# Nanobody Design Against a Ferredoxin:Thioredoxin Reductase

The starting design was a 112-residue nanobody with no reliable modelled position on its target, a ferredoxin:thioredoxin reductase from Spirochaetaceae (possibly one domain of it). The structures and effects described here are plausible but unverified predictions from a computational model.

Target: MKQRTVEETQHFIDKAARHYGWVPVGDAQFRQRIAQGLTDNVNRYGYYLCPCRDGEGLRQEDRDIICPCTYAAPDIADYGQCFCGLFLSPEKSREGGDVSQIPERRPLER

Starting nanobody: EVQLVESGGGLVQAGGSLRLSCVASGINISENTMAWYRQPPGNERDWVATIFSRREMYADSVKGRFTVSRDNAKNTLYLQMNSLEPEDTATYYCWDQDNFIWGQGTLVTVSS

Predicted structure:
């Protein structure tokens, strides 16, 4: 199988943000680090498993944390950013776009 | 052809109710993360509600008034909207997160 590149993942990030009306985080080094984690995961597991969480490595078990994850929309609504800090609301981006640690919305039991 | 088709929008008085439907064809939505978004005139799309498995999540502005659900036999996502306010006026979009597909939208206008 052809390996996905980090550059292809960066394009995926831009496309996903456009679809949701979100803005990717502006810190290029941070964005590159998250993009590399996503790239490693898609090449390992076959899907963009969230690099900030521990997945099972099984697509059906991990469906809720395939990027952009099921929790991104509510987290962006509540905090202006998703859990990994990769995607921001337009408002948060305009306010400087600084990301922080936010509470985990994913339940311990699924 | 894969598509999502919303319906049920229209003009309603404040305090009224509407039920939106989103019929999926070419894909099965029963196991997918499905969502409703809305775009008020001249504004960006805002998240409204998400359904995943047996779990429902809502934006604070609609909690207690809106209910997302799906009928897997009909491959259809619903949004029940009660106690509508003029601020709910928007084009409402169905979103399939697993397949990255938007519907065409259905306009809801709430008059005072």

Residues are numbered sequentially along each chain, not by an antibody scheme. Each round modified the running best and was judged against it.

## 1. Glu56→Leu, Gln97→His, Phe100→Trp

This variant's engagement with the target likely intensified greatly, making it the running best. A defined pose emerged, in which CDR3's His97 hydrogen-bonded to the target's Tyr20 and Pro68 backbone. Nearby, the binder's Trp100 lay against target Phe12, Lys15, Ala16, His19 and Pro68, a patch suited to a broad ring. Leu56, in CDR2, found no lasting contact. Credit could not be divided among the swaps.

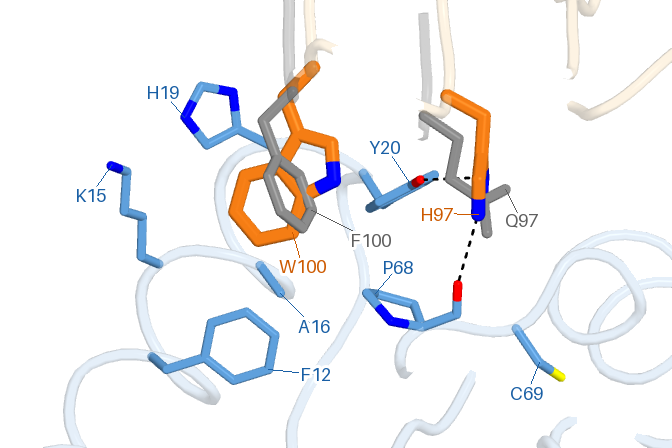
Phe100→Trp and Gln97→His near target Phe12, His19, Tyr20 and Pro68, with old side chains gray, new ones orange and target residues blue. Dashes in these pictures mark polar contacts in a single prediction; the description keeps to bonds found in a majority of the models.

## 2. His97→Met

The His97→Met complex was predicted to hold together far less tightly than the running best. Methionine touched the target's Tyr20 and hydrogen-bonded to it through the binder's backbone, but the bond to target Pro68 vanished. Its greasy side chain probably could not replace histidine's polar ring.

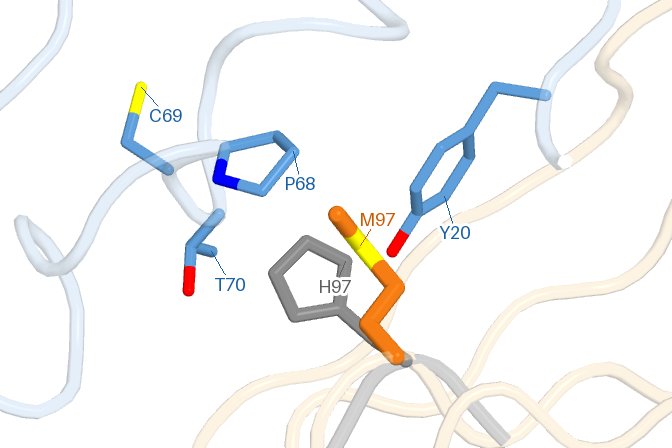
His97→Met beside target Tyr20, Pro68 and Cys69.

## 3. Phe52→Leu

For Phe52→Leu, in CDR2, the model expected binding to fall. Leucine met the target's Asp64 and Thr70 just as phenylalanine had, and the binder's Arg55 gained a hydrogen bond to target Tyr71. These contacts did not explain the drop, though a flat ring may have fitted better.

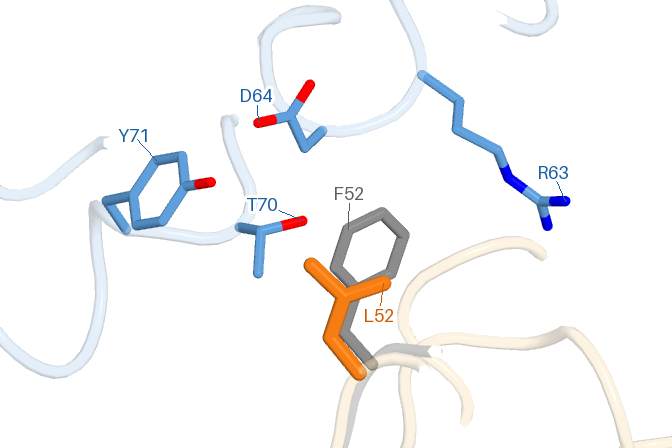
Phe52→Leu beside target Asp64 and Thr70.

## 4. Thr33→Gln, Phe52→Lys, Trp95→Leu

Together, these swaps likely made the binder far less potent. CDR1's Gln33 added a hydrogen bond to target Thr70, but the binder's Lys52 lost touch with that residue. CDR3's Leu95 kept target Tyr20 while ceding target His19 to framework Trp102, and the binder's Met57 left target Tyr71. No single swap could be blamed.

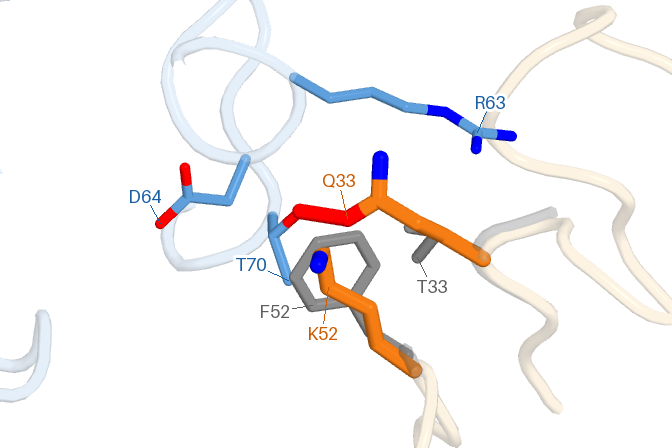
Phe52→Lys and Thr33→Gln near target Arg63, Asp64 and Thr70.

## 5. Asp98→Ser

With Asp98→Ser in place, predicted binding rose, and this became the running best. Neither side chain at this CDR3 position held a steady target contact. However, the binder's Glu31 gained a salt bridge to target Arg63, while its His97 settled against target Pro68 and hydrogen-bonded to the Cys69 backbone. Removing the charge perhaps let the loop seat better.

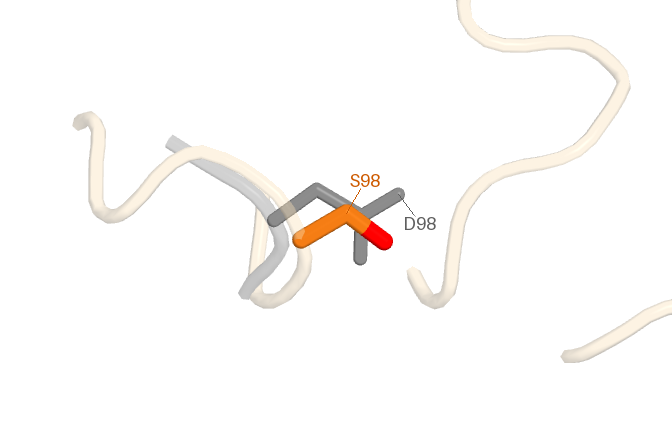
Asp98→Ser, with no target residue near enough to draw.

## 6. Glu31→Arg, Thr33→His, Trp100→Ile

This variant's engagement likely faded sharply, and the model could no longer place it reliably. In CDR1, Arg31 put a positive charge where glutamate had paired with target Arg63, and His33 replaced a threonine bonded to target Thr70. The binder's Ile100 offered much less surface than tryptophan. Any of these could have contributed.

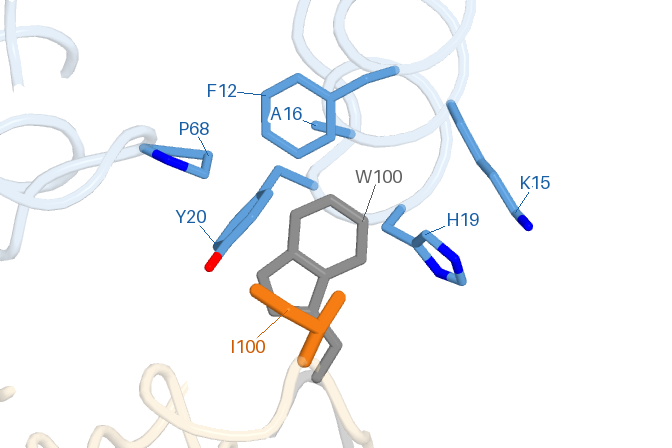
Trp100→Ile near target Phe12, His19, Tyr20 and Pro68.

## 7. His97→Ile

The His97→Ile complex was predicted to be much weaker than the running best, with no dependable pose. Histidine had hydrogen-bonded to the target's Tyr20 and the backbone of Pro68 and Cys69. Isoleucine's side chain cannot form such bonds, which plausibly removed an anchor.

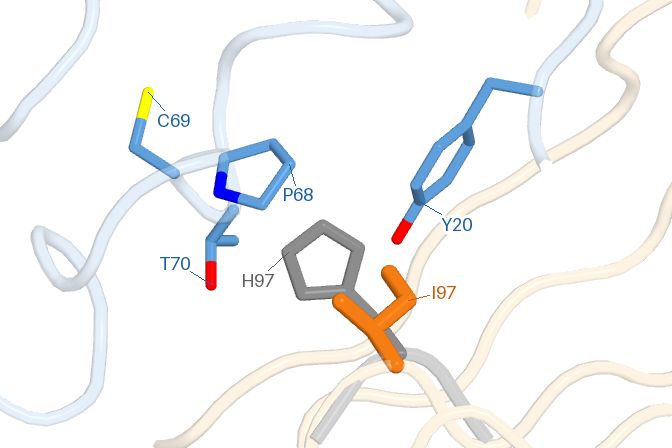
His97→Ile, laid onto the earlier design's pose, beside target Tyr20, Pro68 and Cys69.

## 8. Arg55→His

For Arg55→His, the model expected binding to hold. Histidine preserved this CDR2 position's contact with target Pro107 and added one with Tyr71. Arginine's length and charge therefore seemed dispensable, but the running best stayed unchanged.

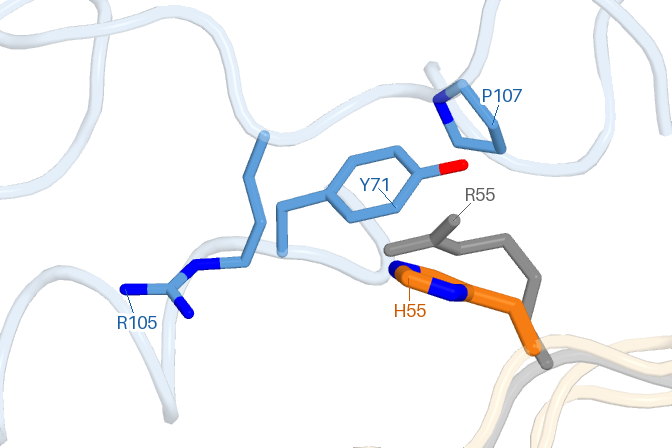
Arg55→His beside target Tyr71 and Pro107.

## 9. His97→Leu

His97→Leu likely left the binder far less potent than the running best. Leucine retained a backbone hydrogen bond to target Tyr20 and touched Pro68, but lacked histidine's other bonds. The binder's Trp100 also slipped off target Pro68. As with methionine and isoleucine, hydrophobic bulk seemed a poor substitute for hydrogen bonding.

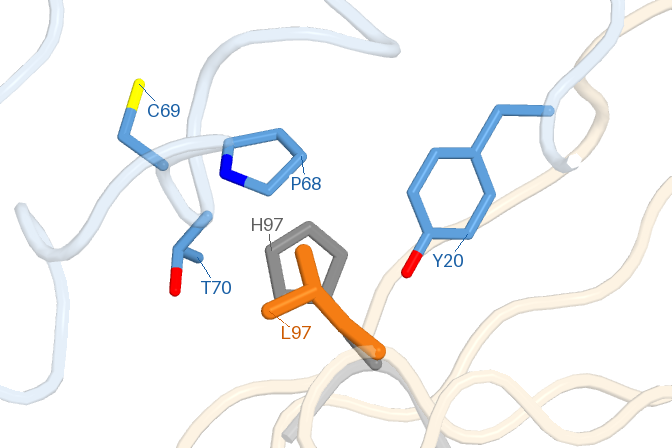
His97→Leu beside target Tyr20, Pro68 and Cys69.

## 10. Glu31→Asp, Phe52→Tyr, Arg55→Asn

With these swaps in place, predicted binding stayed about level, and none was carried forward. The binder's Asp31 traded the salt bridge with target Arg63 for a backbone hydrogen bond. Its Tyr52 still covered target Asp64 and Thr70, though not Arg63, while its Asn55 only grazed target Tyr71 and Pro107. Keeping an aromatic ring may have helped, although opposing effects could have cancelled.

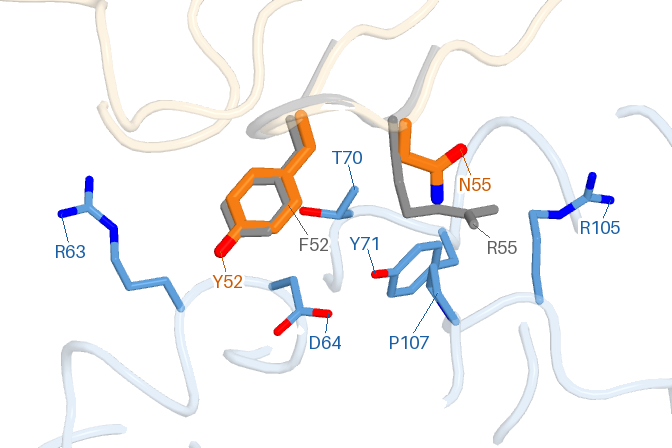
Phe52→Tyr and Arg55→Asn near target Asp64, Thr70, Tyr71 and Pro107.

## 11. Trp100→Lys

The Trp100→Lys variant's engagement likely weakened drastically, and no settled pose remained. Tryptophan had spanned the target's helical Phe12, Lys15, Ala16, His19 and Tyr20, plus Pro68 in a loop. A thin, charged lysine probably could not cover that surface, and may have been repelled by target Lys15.

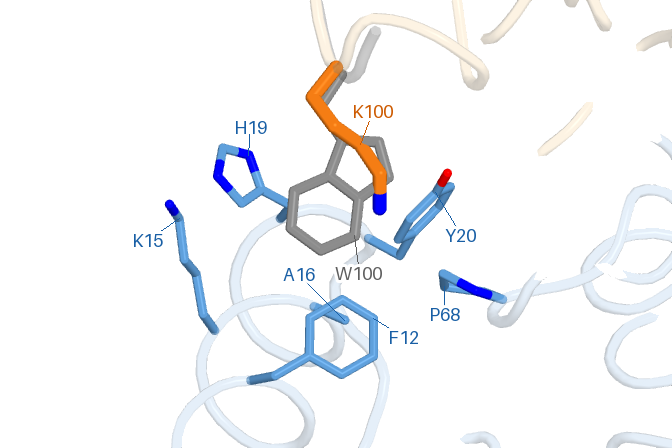
Trp100→Lys, laid onto the earlier design's pose, near target Phe12, Lys15, His19 and Pro68.

## 12. Phe52→Ser

The Phe52→Ser complex was modelled as far looser than the running best. Phenylalanine had rested on the target's Arg63, Asp64 and Thr70, whereas little serine merely brushed Thr70. The binder's Arg54 gained a salt bridge to target Asp64 but approached the like-charged Arg106, and the binder's His97 lost contacts with target Pro68 and Cys69. Losing the ring apparently unsettled CDR3 too.

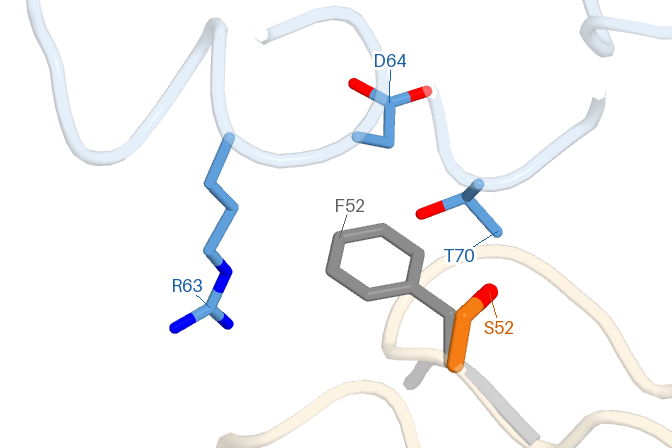
Phe52→Ser beside target Arg63, Asp64 and Thr70.

## 13. Arg55→Pro

For Arg55→Pro, the model expected binding to decline. Contact with target Pro107 survived, and the binder's Met57 reached target Arg105, but its Phe52 came off target Thr70. Since histidine had been tolerated here, proline's rigid backbone, perhaps distorting CDR2, was a likelier cause than the lost charge.

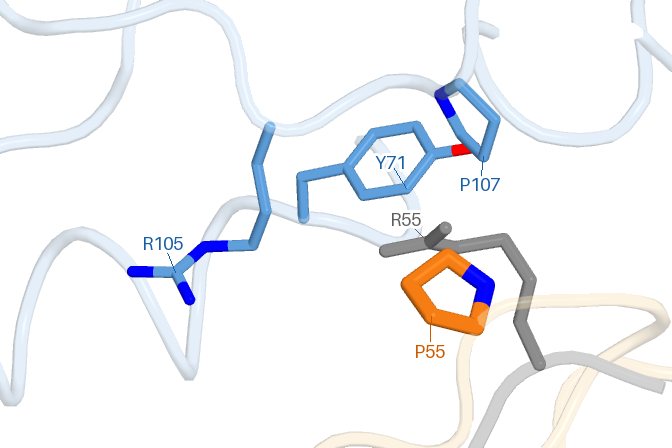
Arg55→Pro near target Tyr71, Arg105 and Pro107.

## 14. Trp95→Ile

Trp95→Ile likely made the binder more potent, and it became the running best. Tryptophan had pressed against and hydrogen-bonded to target Tyr20, which isoleucine scarcely reached. Instead, the binder's Trp102 now met target Tyr20, and its His97 packed against target Cys69. The smaller residue may have made room for these neighbours. The similar leucine in round 4 had come with other swaps, obscuring its own effect.

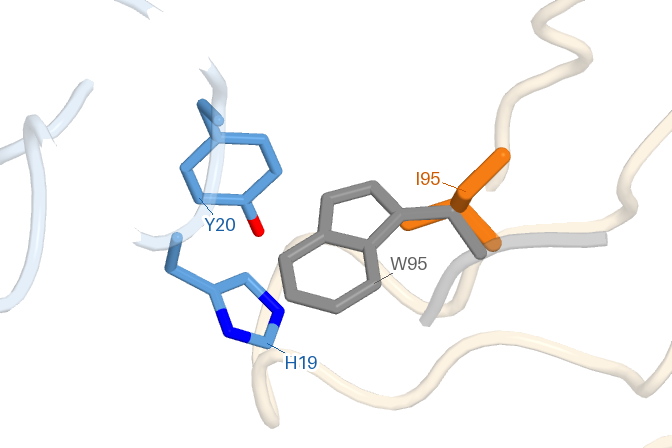
Trp95→Ile near target His19 and Tyr20.

## 15. Glu31→Asp

With Glu31→Asp alone, predicted binding stayed about level, so the swap was not kept. In the running best, glutamate now held target Arg63 only through a backbone hydrogen bond. Aspartate kept that bond and added a salt bridge, suggesting that this ion pair contributed little.

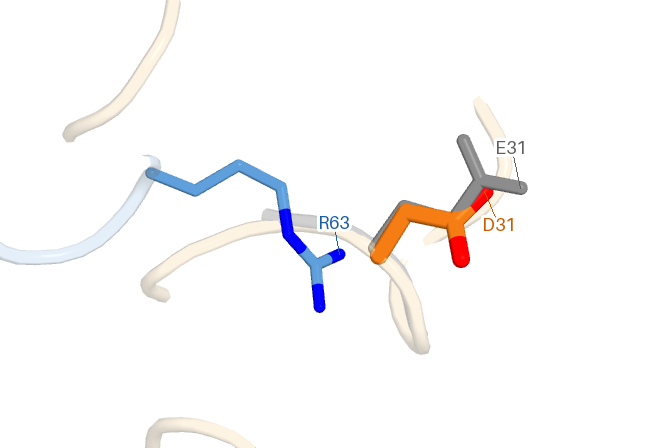
Glu31→Asp beside target Arg63.

## 16. Thr33→Tyr

The Thr33→Tyr variant's engagement likely faded greatly. Tyrosine spread across the target's Arg63, Asp64 and Thr70 but gave up threonine's hydrogen bond to Thr70. Despite new framework contacts with target Tyr20 and Pro90, the binder's His97 lost backbone-mediated bonds to target Tyr20 and Cys69. The bulky ring probably shifted the binder out of position.

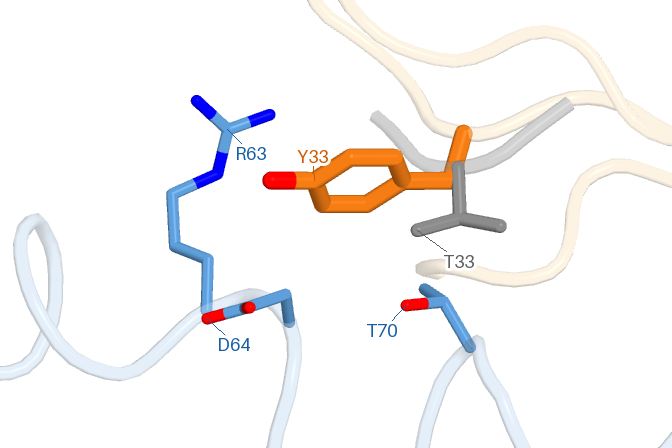
Thr33→Tyr beside target Arg63, Asp64 and Thr70.

## 17. Phe52→Glu

The Phe52→Glu complex was predicted to be far less tight than the running best. Glutamate formed a salt bridge with target Arg63 and still touched Thr70, but abandoned the similarly negative Asp64. The binder's His97 stopped packing against target Cys69, and its Arg55 neared the positive target Arg110. Charge pairing apparently could not replace the ring's coverage.

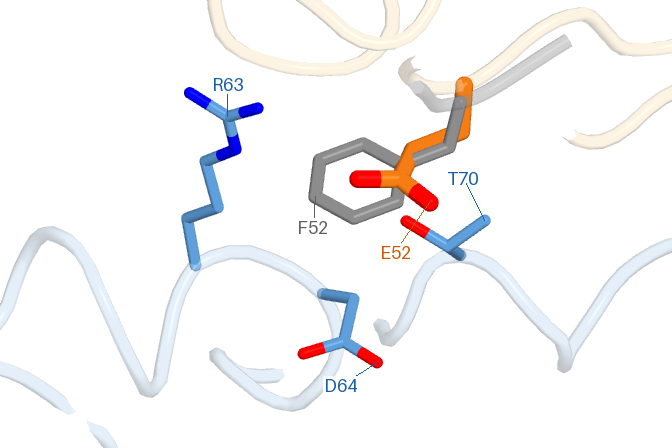
Phe52→Glu beside target Arg63, Asp64 and Thr70.

## 18. Phe52→Asn

Phe52→Asn likely rendered the binder less potent than the running best. Asparagine hydrogen-bonded to the target's Thr70 and Tyr71, leaving target Arg63 and Asp64 to the binder's Ser53 and Arg54. Meanwhile, the binder lost its Thr33 bond to target Thr70, its Arg55 salt bridge to target Asp64 and its Trp47 contact with target Ala77. New polar bonds again seemed insufficient compensation for the ring.

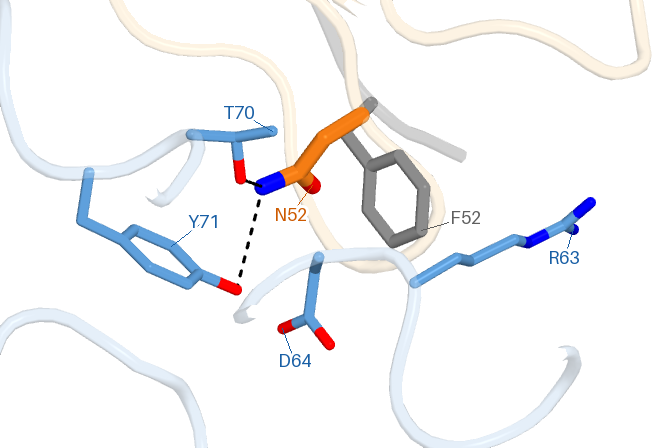
Phe52→Asn beside target Asp64, Thr70 and Tyr71.

## The final design and what the target wants

The best design came from round 14 and carried Glu56→Leu, Trp95→Ile, Gln97→His, Asp98→Ser and Phe100→Trp. It had a confidently modelled interface and was predicted to bind far better than the start.

Final nanobody: EVQLVESGGGLVQAGGSLRLSCVASGINISENTMAWYRQPPGNERDWVATIFSRRLMYADSVKGRFTVSRDNAKNTLYLQMNSLEPEDTATYYCIDHSNWIWGQGTLVTVSS

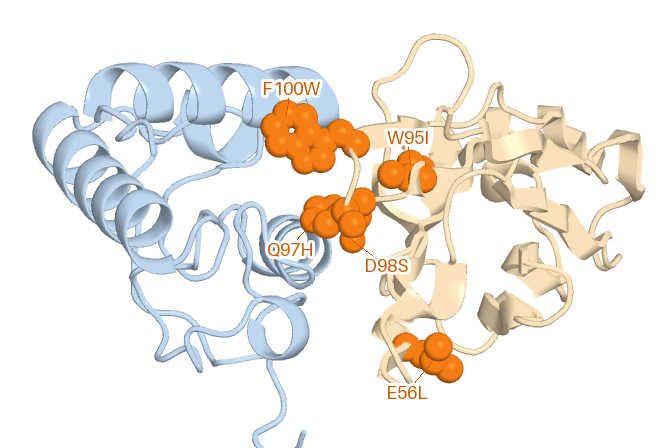
The final complex, with the target pale blue, the binder pale orange and side chains differing from the start as orange spheres.

The predictions favor an interface carried by binder positions 97, 100 and 52. At 97 they favor histidine, bonding to target Tyr20 and the Pro68–Cys69 backbone. At 100 they favor tryptophan's broad ring over the target's Phe12–Tyr20 stretch. At 52 they favor an aromatic ring against target Arg63, Asp64 and Thr70, with a small threonine at 33 also bonding to that Thr70.

In support, the binder's Trp102 lay on target His19 and Tyr20, and its Trp47 and Met57 met the helix around target Pro74, though none was varied. Isoleucine at binder position 95 and serine at 98 appeared to help indirectly, while 31 accepted either acidic residue and 55 accepted histidine.

The predictions argue against aliphatic side chains at binder position 97, lysine at 100, non-aromatic residues at 52, bulk at 33 and proline at 55, even when such a swap brings new contacts.